# Shaping a minibinder against the probable cyclase OtaY

The target was OtaY, a probable cyclase from Aspergillus niger. Its binding site combined one face of a helix with two neighbouring loops and a little strand surface.

Target sequence: MDLKSRAETFLTTIVNRRETASIEHYLHPDAQFKHNDLPSMSTAELLAFWPQVLDESPDFRVQILATIAEGLRVWVYSRVEGRLGKGVMDDVHMLEFDGNGLLIRSRGIQREVVEEMEK

Starting 90-residue minibinder: MSKLEKKIEEAVEEIAEVLKEYGFSPKEAKKLARKAVKFAKKHGAFNKEIIKKFLEEMIEENPEYPKLKGVFAYANMIANVLYRKIKENQ

The two are predicted to dock like this:
């Protein structure tokens, strides 16, 4: 239960509140973050990445739809909008925490919701 | 194929994955990724600033790909791929 709220707060703090400096305390220094088939990012790379995304995407927003937790793993299903160069996305962040509540691994699967009638 | 040539192909594949996220076909993504390798080698640098300059040139040369602007967020990732795969293996 605690990790569900922690995972949701981590995501909404970055995206909706746009508070990239405050998330450093959620992250293990040796963490790895992978999205889709992109190269993995280290903690330092992730911390450099989010300010750039927010600068270029002033309307970037996440809406959490469902969260499921088991042990140290939390899966967060969300709807994502406003990312420059991308449409509306369905997103699942599969987060793994260490025993101290620090995020040590993240796997994200994102895909654009592409409907011809919606365009 | 030499060890360096294999590492260059690995870098091209990794960079192409970023570009495919923005609508490039696999073939076009690889072509642009190879241009990024050439650009970095020509300037003797594998850092975020060189990749940003490359992206600015590609945007200017490819107005039909307006989504390319979103790739700037990945400039540091691309630079790190090039540094690890090419600079560290020279």

On the target, one loop ran from Asn36 to Met41 and the other from Arg83 to Lys86, while the helix presented Glu45, Ala48, Phe49, Gln52, Val53 and Glu56. The binder laid helix 1 against the loops and helix 4 across both the loops and the helix.

All structures and binding outcomes here were computed predictions, and none was measured experimentally. Each variant was built on, and compared with, the best design so far, called the reference.

## E17Y, E21L, K69H and Y74M

With E17Y, E21L, K69H and Y74M, predicted binding was far weaker, and the starting design remained the reference. The binder's Glu21 had hydrogen-bonded to target Asn36 and formed a salt bridge with Lys86, while its Tyr74 had rested on target Leu38 and Phe49 and hydrogen-bonded to Arg83. Leucine and methionine could not reproduce those polar links, a plausible cause, although the variant had no reliable pose to inspect.

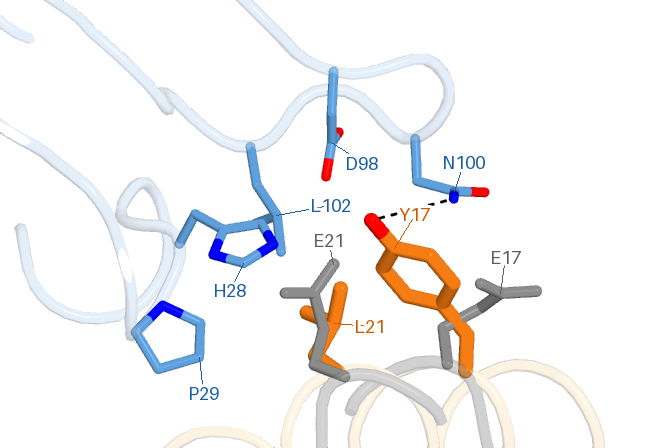
E21L and E17Y near target His28, Pro29 and Asp98, with the old binder overlaid on the new pose, old side chains gray, new ones orange and target residues blue. These views use one predicted model apiece and draw its polar contacts as dashes; the text counts only contacts that most of the models share.

## P63E, G70E and N80F

P63E, G70E and N80F were expected to hurt badly and were dropped. The binder's placement became uncertain. Its Asn80 had hydrogen-bonded to target Glu45, which a phenyl ring cannot do, and its Gly70 had lain near target Glu56, where another carboxylate might be repelled. Pro63, in a binder loop, had made no lasting contact.

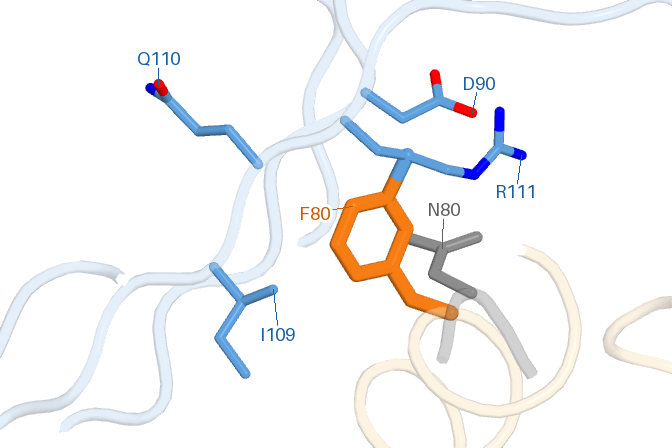
N80F near target Asp90, Ile109, Gln110 and Arg111, with the old binder overlaid on the new pose.

## K41M and G70A

The pair K41M and G70A weakened predicted binding and was not kept. On binder helix 4, the new methyl group of Ala70 settled against target Leu84, while position 41 on helix 2 stayed out of contact. Elsewhere, binder Glu21 gained a backbone hydrogen bond to target Lys86 and binder Asn76 reached target Ala48, but helix 1 lost some packing against target Asp37 and Leu38. This mixed exchange did not clearly explain the decline.

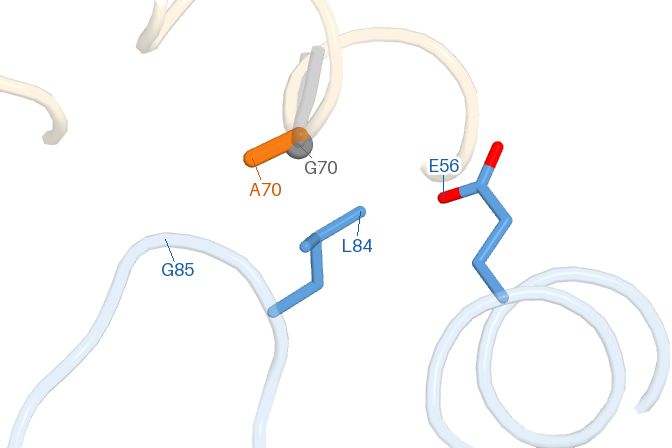
G70A beside target Glu56, Leu84 and Gly85.

## E17K, K67T and R84N

Predicted binding fell sharply with E17K, K67T and R84N, so the reference stood. Binder Glu17 had sat close to the like-charged target Asp37, making lysine look reasonable there. However, the other replacements removed the lysine that lay against target Gly85 and the arginine that paired with target Glu45. Without a dependable pose, these effects could not be weighed.

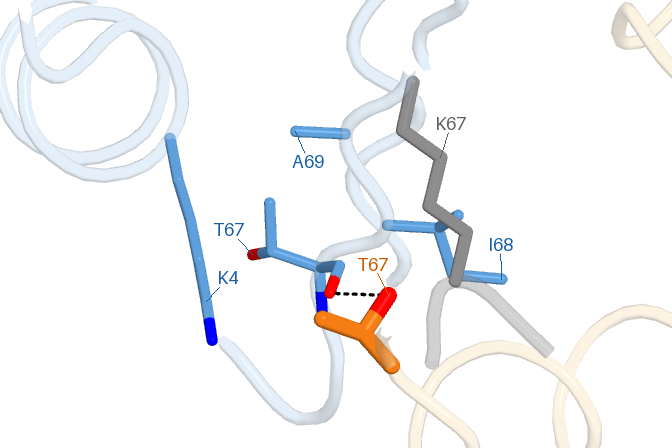
K67T near target Lys4, Thr67, Ile68 and Ala69, with the old binder overlaid on the new pose.

## K67E, Y74L and M77Y

The variant carrying K67E, Y74L and M77Y was predicted to bind much more weakly and was discarded. No trustworthy complex emerged. Leucine at binder position 74 lacked both the ring and the hydroxyl of tyrosine. Binder Met77 had fitted against target Pro39 and Met41, where a rigid ring may have been harder to accommodate than a flexible chain.

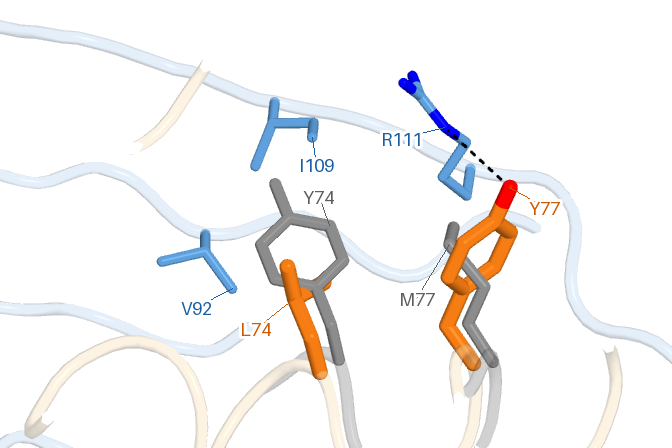
Y74L and M77Y near target Val92, Ile109 and Arg111, with the old binder overlaid on the new pose.

## Y22T and A73N

Together, Y22T and A73N were expected to hurt greatly, and neither was retained. Binder Tyr22 had covered target Gly85 and Lys86, probably beyond threonine's reach. Binder Ala73 had touched target Val53, a nonpolar neighbour poorly suited to an amide. Either change could have contributed, but the new pose was too uncertain to tell.

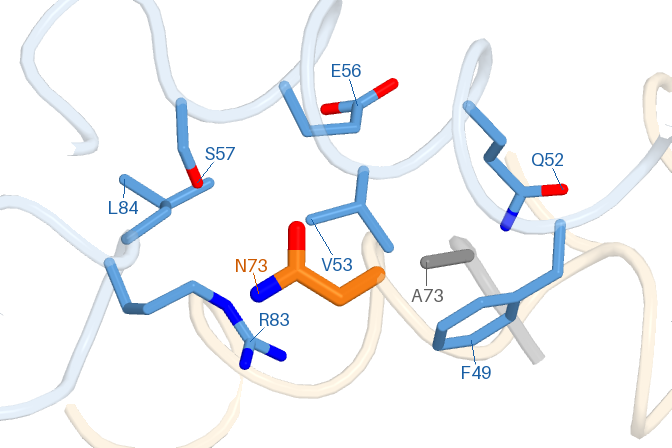
A73N among target Phe49, Gln52, Val53 and Glu56.

## Y22W and M77Y

Y22W with M77Y made predicted binding far weaker, leaving the reference unchanged. Both replacements enlarged binder side chains that already lay against target loops, at Gly85 and Lys86 for the first and Pro39 and Met41 for the second. Crowding was a reasonable inference, though the variant could not be placed reliably.

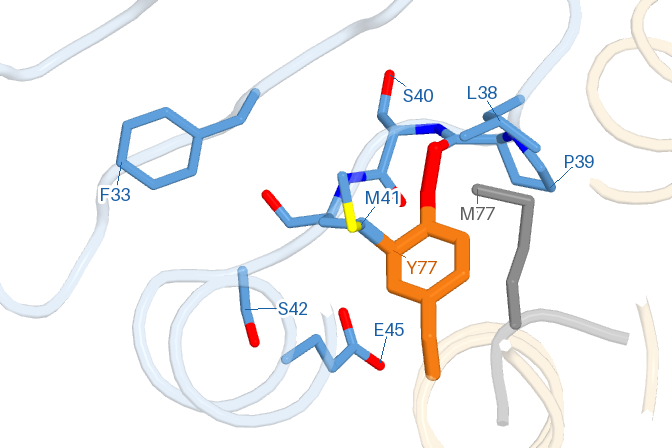
M77Y beside target Leu38, Pro39, Met41 and Glu45.

## Y22F and F72N

Y22F with F72N made predicted binding stronger, and this variant became the reference. Binder Phe22 still covered target Gly85 and Lys86, so that packing did not require the hydroxyl. Binder Asn72, like the phenylalanine before it, only grazed target Gln52 and Glu56, although an amide may have suited those polar neighbours better. The salt bridge from binder Arg84 to target Glu45 disappeared, and the contacts alone did not explain the gain.

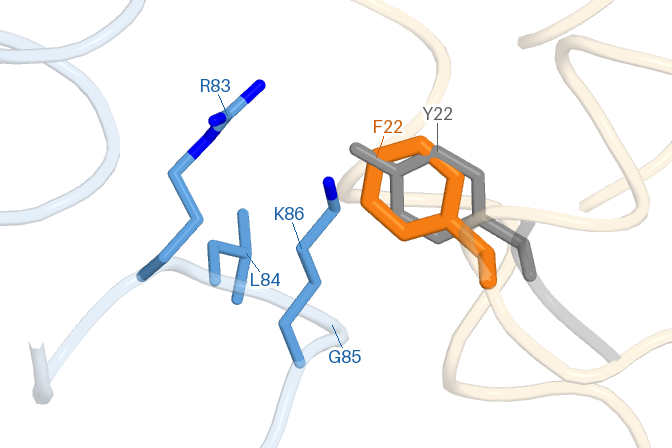
Y22F beside target Arg83, Leu84, Gly85 and Lys86.

## E21D, A73Y and N76Y

A large loss of predicted binding followed E21D, A73Y and N76Y, which were set aside. No convincing pose remained. The shorter aspartate may have fallen short of target Asn36 and Lys86. On binder helix 4, Ala73 had skimmed target Phe49, Gln52, Val53 and Glu56, and Asn76 had brushed target Glu45, perhaps leaving too little room for two tyrosines.

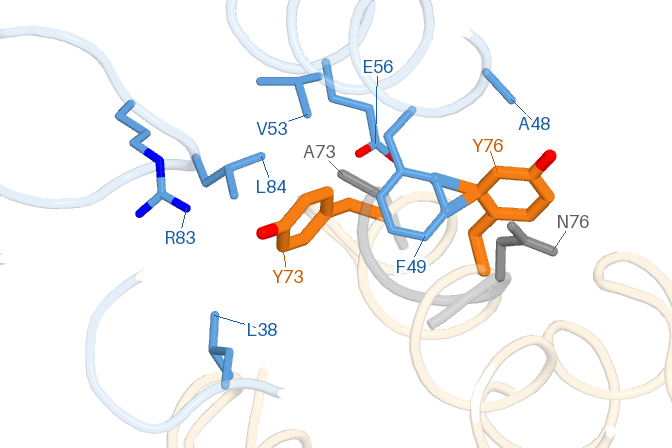
A73Y and N76Y near target Ala48, Phe49, Val53 and Glu56.

## H43E, E56K, G70A and N76L

Predicted binding was essentially unchanged by the binder replacements H43E, E56K, G70A and N76L, so they were not adopted. The first two lay outside the interface. Ala70 met target Leu84, and Leu76 leaned on target Glu45 and Ala48, where asparagine had made little contact. Binder helix 1 gained contacts with target Pro39 and Lys86 but lost one with Gly85. The added packing brought no net benefit.

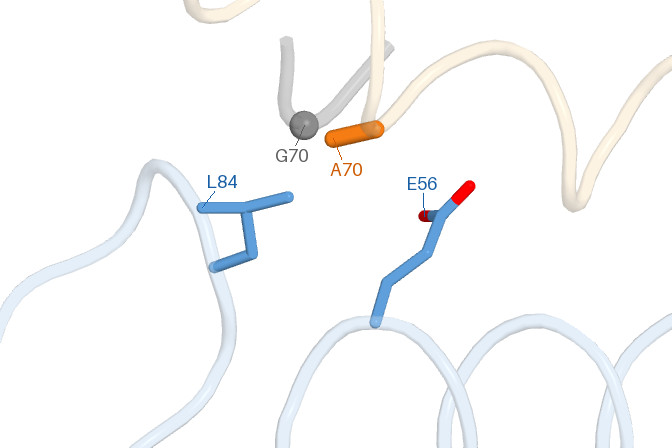
G70A beside target Glu56 and Leu84.

## L19F, F46Y, I51V and G70A

L19F, F46Y, I51V and G70A were expected neither to help nor to hurt, and the reference held. Binder positions 19, 46 and 51, in helix 1, a loop and helix 3 respectively, made no persistent target contact before or after. Binder Ala70 again reached target Leu84, while binder Glu14 slipped off target Pro39.

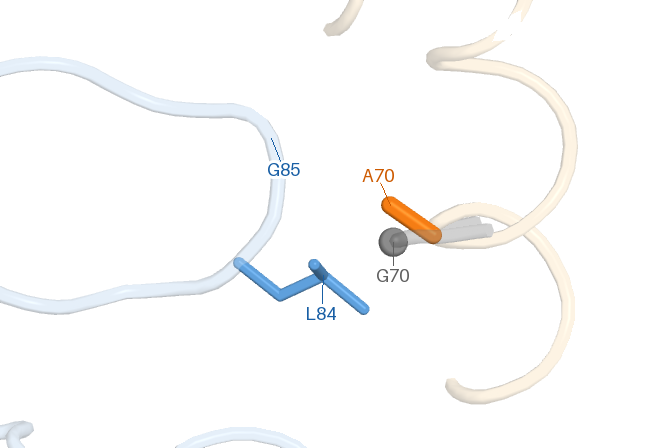
G70A beside target Leu84 and Gly85.

## F46Y, I50L and G70A

Combining F46Y, I50L and G70A gave far weaker predicted binding, and the variant was dropped. Its pose was unreliable, and the old contacts offered no explanation: binder Phe46 and Ile50 had not engaged the target, and Gly70 had only grazed it. A disturbance of the binder's own packing was possible.

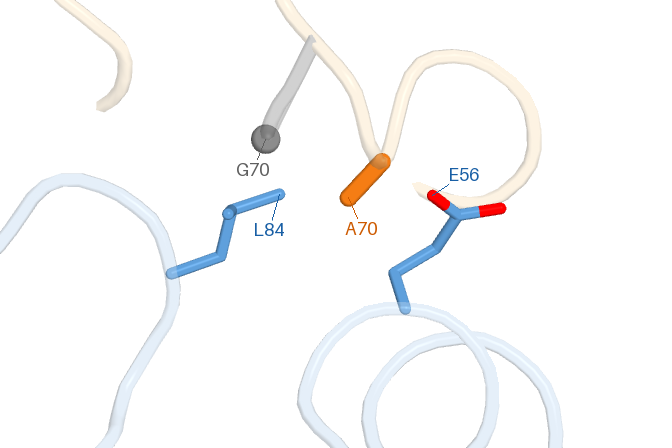
G70A with target Glu56 and Leu84.

## E57K, Y74E and M77F

E57K, Y74E and M77F were expected to hurt severely and went no further. Binder position 57 had been outside the interface, so suspicion fell on helix 4, though no credible pose was available. Glutamate put a charge where tyrosine had covered target Leu38 and Phe49, and phenylalanine stiffened a side chain that had fitted against target Leu38, Pro39 and Met41.

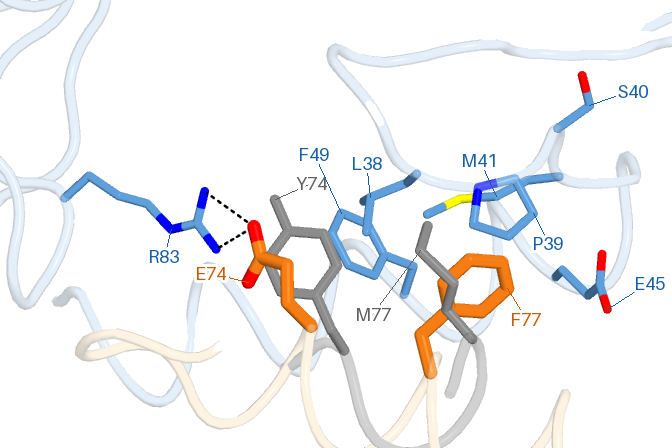
M77F and Y74E near target Leu38, Pro39, Met41, Phe49 and Arg83.

## L19F, F46Y and G70A

Combining L19F, F46Y and G70A gave stronger predicted binding and a new reference. Of the three binder residues, only Ala70 touched the target, at Leu84, and binder Glu14 again lost target Pro39. The earlier variant that also carried I51V had shown the same contact changes without a gain, so valine apparently offset the benefit in that setting. Since G70A had accompanied both gains and losses, the binder's internal packing may have mattered too.

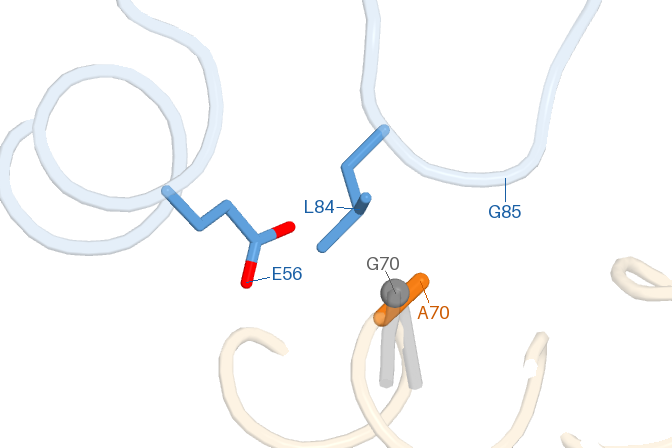
G70A with target Glu56, Leu84 and Gly85.

## E17M, V18Y and E21Y

With E17M, V18Y and E21Y, predicted binding stayed about level, and the reference was kept. On binder helix 1, Met17 removed the like charge beside target Asp37, and both Met17 and Tyr18 spread over target Leu38 and Pro39. Binder Tyr21 traded the salt bridge with target Lys86 for a backbone hydrogen bond to it and a hydrogen bond to Gln110. Other contacts also formed, but binder Met77 left target Leu38 and Pro39, and binder Ala73 left target Gln52, possibly cancelling the gains.

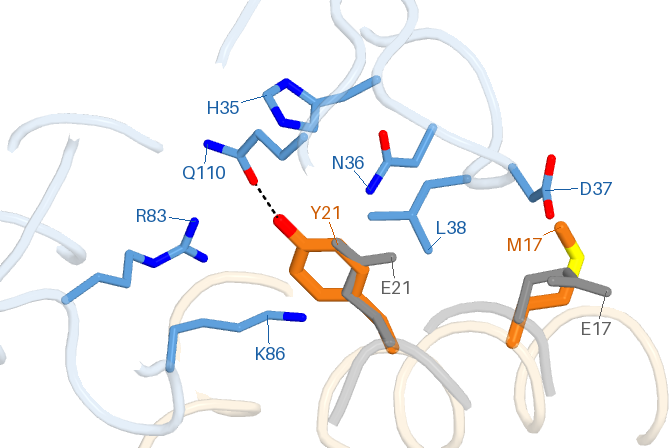
E21Y and E17M near target Asn36, Asp37, Leu38, Lys86 and Gln110.

## I50L, I51V, E57K and N76L

I50L, I51V, E57K and N76L were expected to help, and all were carried forward. Binder Leu76 lay against target Glu45 and Ala48, offering a nonpolar surface where asparagine had hardly touched. The three helix 3 replacements made no steady target contact. Elsewhere, binder Lys52 and Asn72 engaged target Gln52 and binder Lys69 reached target Leu84, while some packing on target Leu38 and Pro39 was lost. Each replacement had appeared earlier in a variant that brought no gain, so the benefit probably depended on the combination and its background.

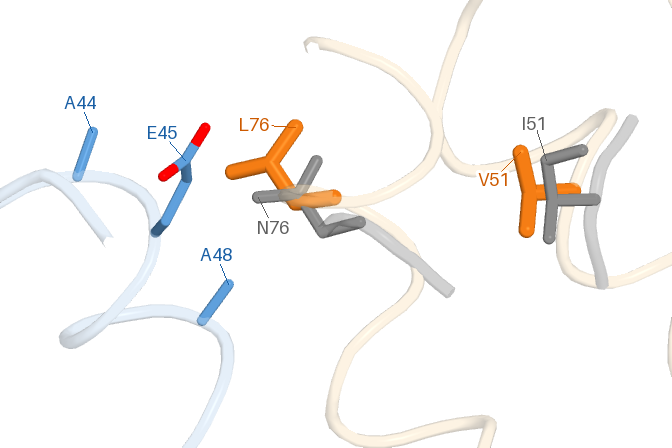
N76L and I51V, with target Ala44, Glu45 and Ala48.

## The best design and what the target favored

That last variant was the best overall, with far stronger predicted binding than the start and a confidently modelled interface. It carried L19F, Y22F, F46Y, I50L, I51V, E57K, G70A, F72N and N76L.

Final sequence: MSKLEKKIEEAVEEIAEVFKEFGFSPKEAKKLARKAVKFAKKHGAYNKELVKKFLEKMIEENPEYPKLKAVNAYALMIANVLYRKIKENQ

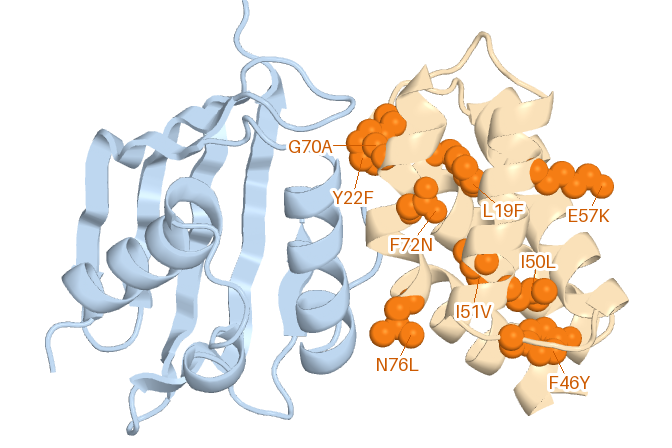
The whole final complex, with the target pale blue, the binder pale orange and side chains that differ from the start as orange spheres.

The predictions favored a binder whose helix 4 covered the target's nonpolar patch. Its Tyr74 supplied a ring for target Leu38, Met41 and Phe49 and a hydrogen bond to Arg83, while its flexible Met77 fitted target Pro39 and Met41. Around them, the favored binder residues were small alanines at 70 and 73, leucine at 76, and asparagines at 72 and 80 facing target Gln52 and Glu45.

On binder helix 1, the predictions favored phenylalanine at 22 over target Gly85 and Lys86, and a long hydrogen-bonding side chain at 21, either glutamate or, alongside changes at 17 and 18, tyrosine.

They argued against replacing binder Tyr74, putting rings at 77 or 80, enlarging Ala73, placing an acid at 70 or shortening Glu21, although each warning came from variants with several replacements. Positions away from the interface also affected predicted binding and were best judged in combination.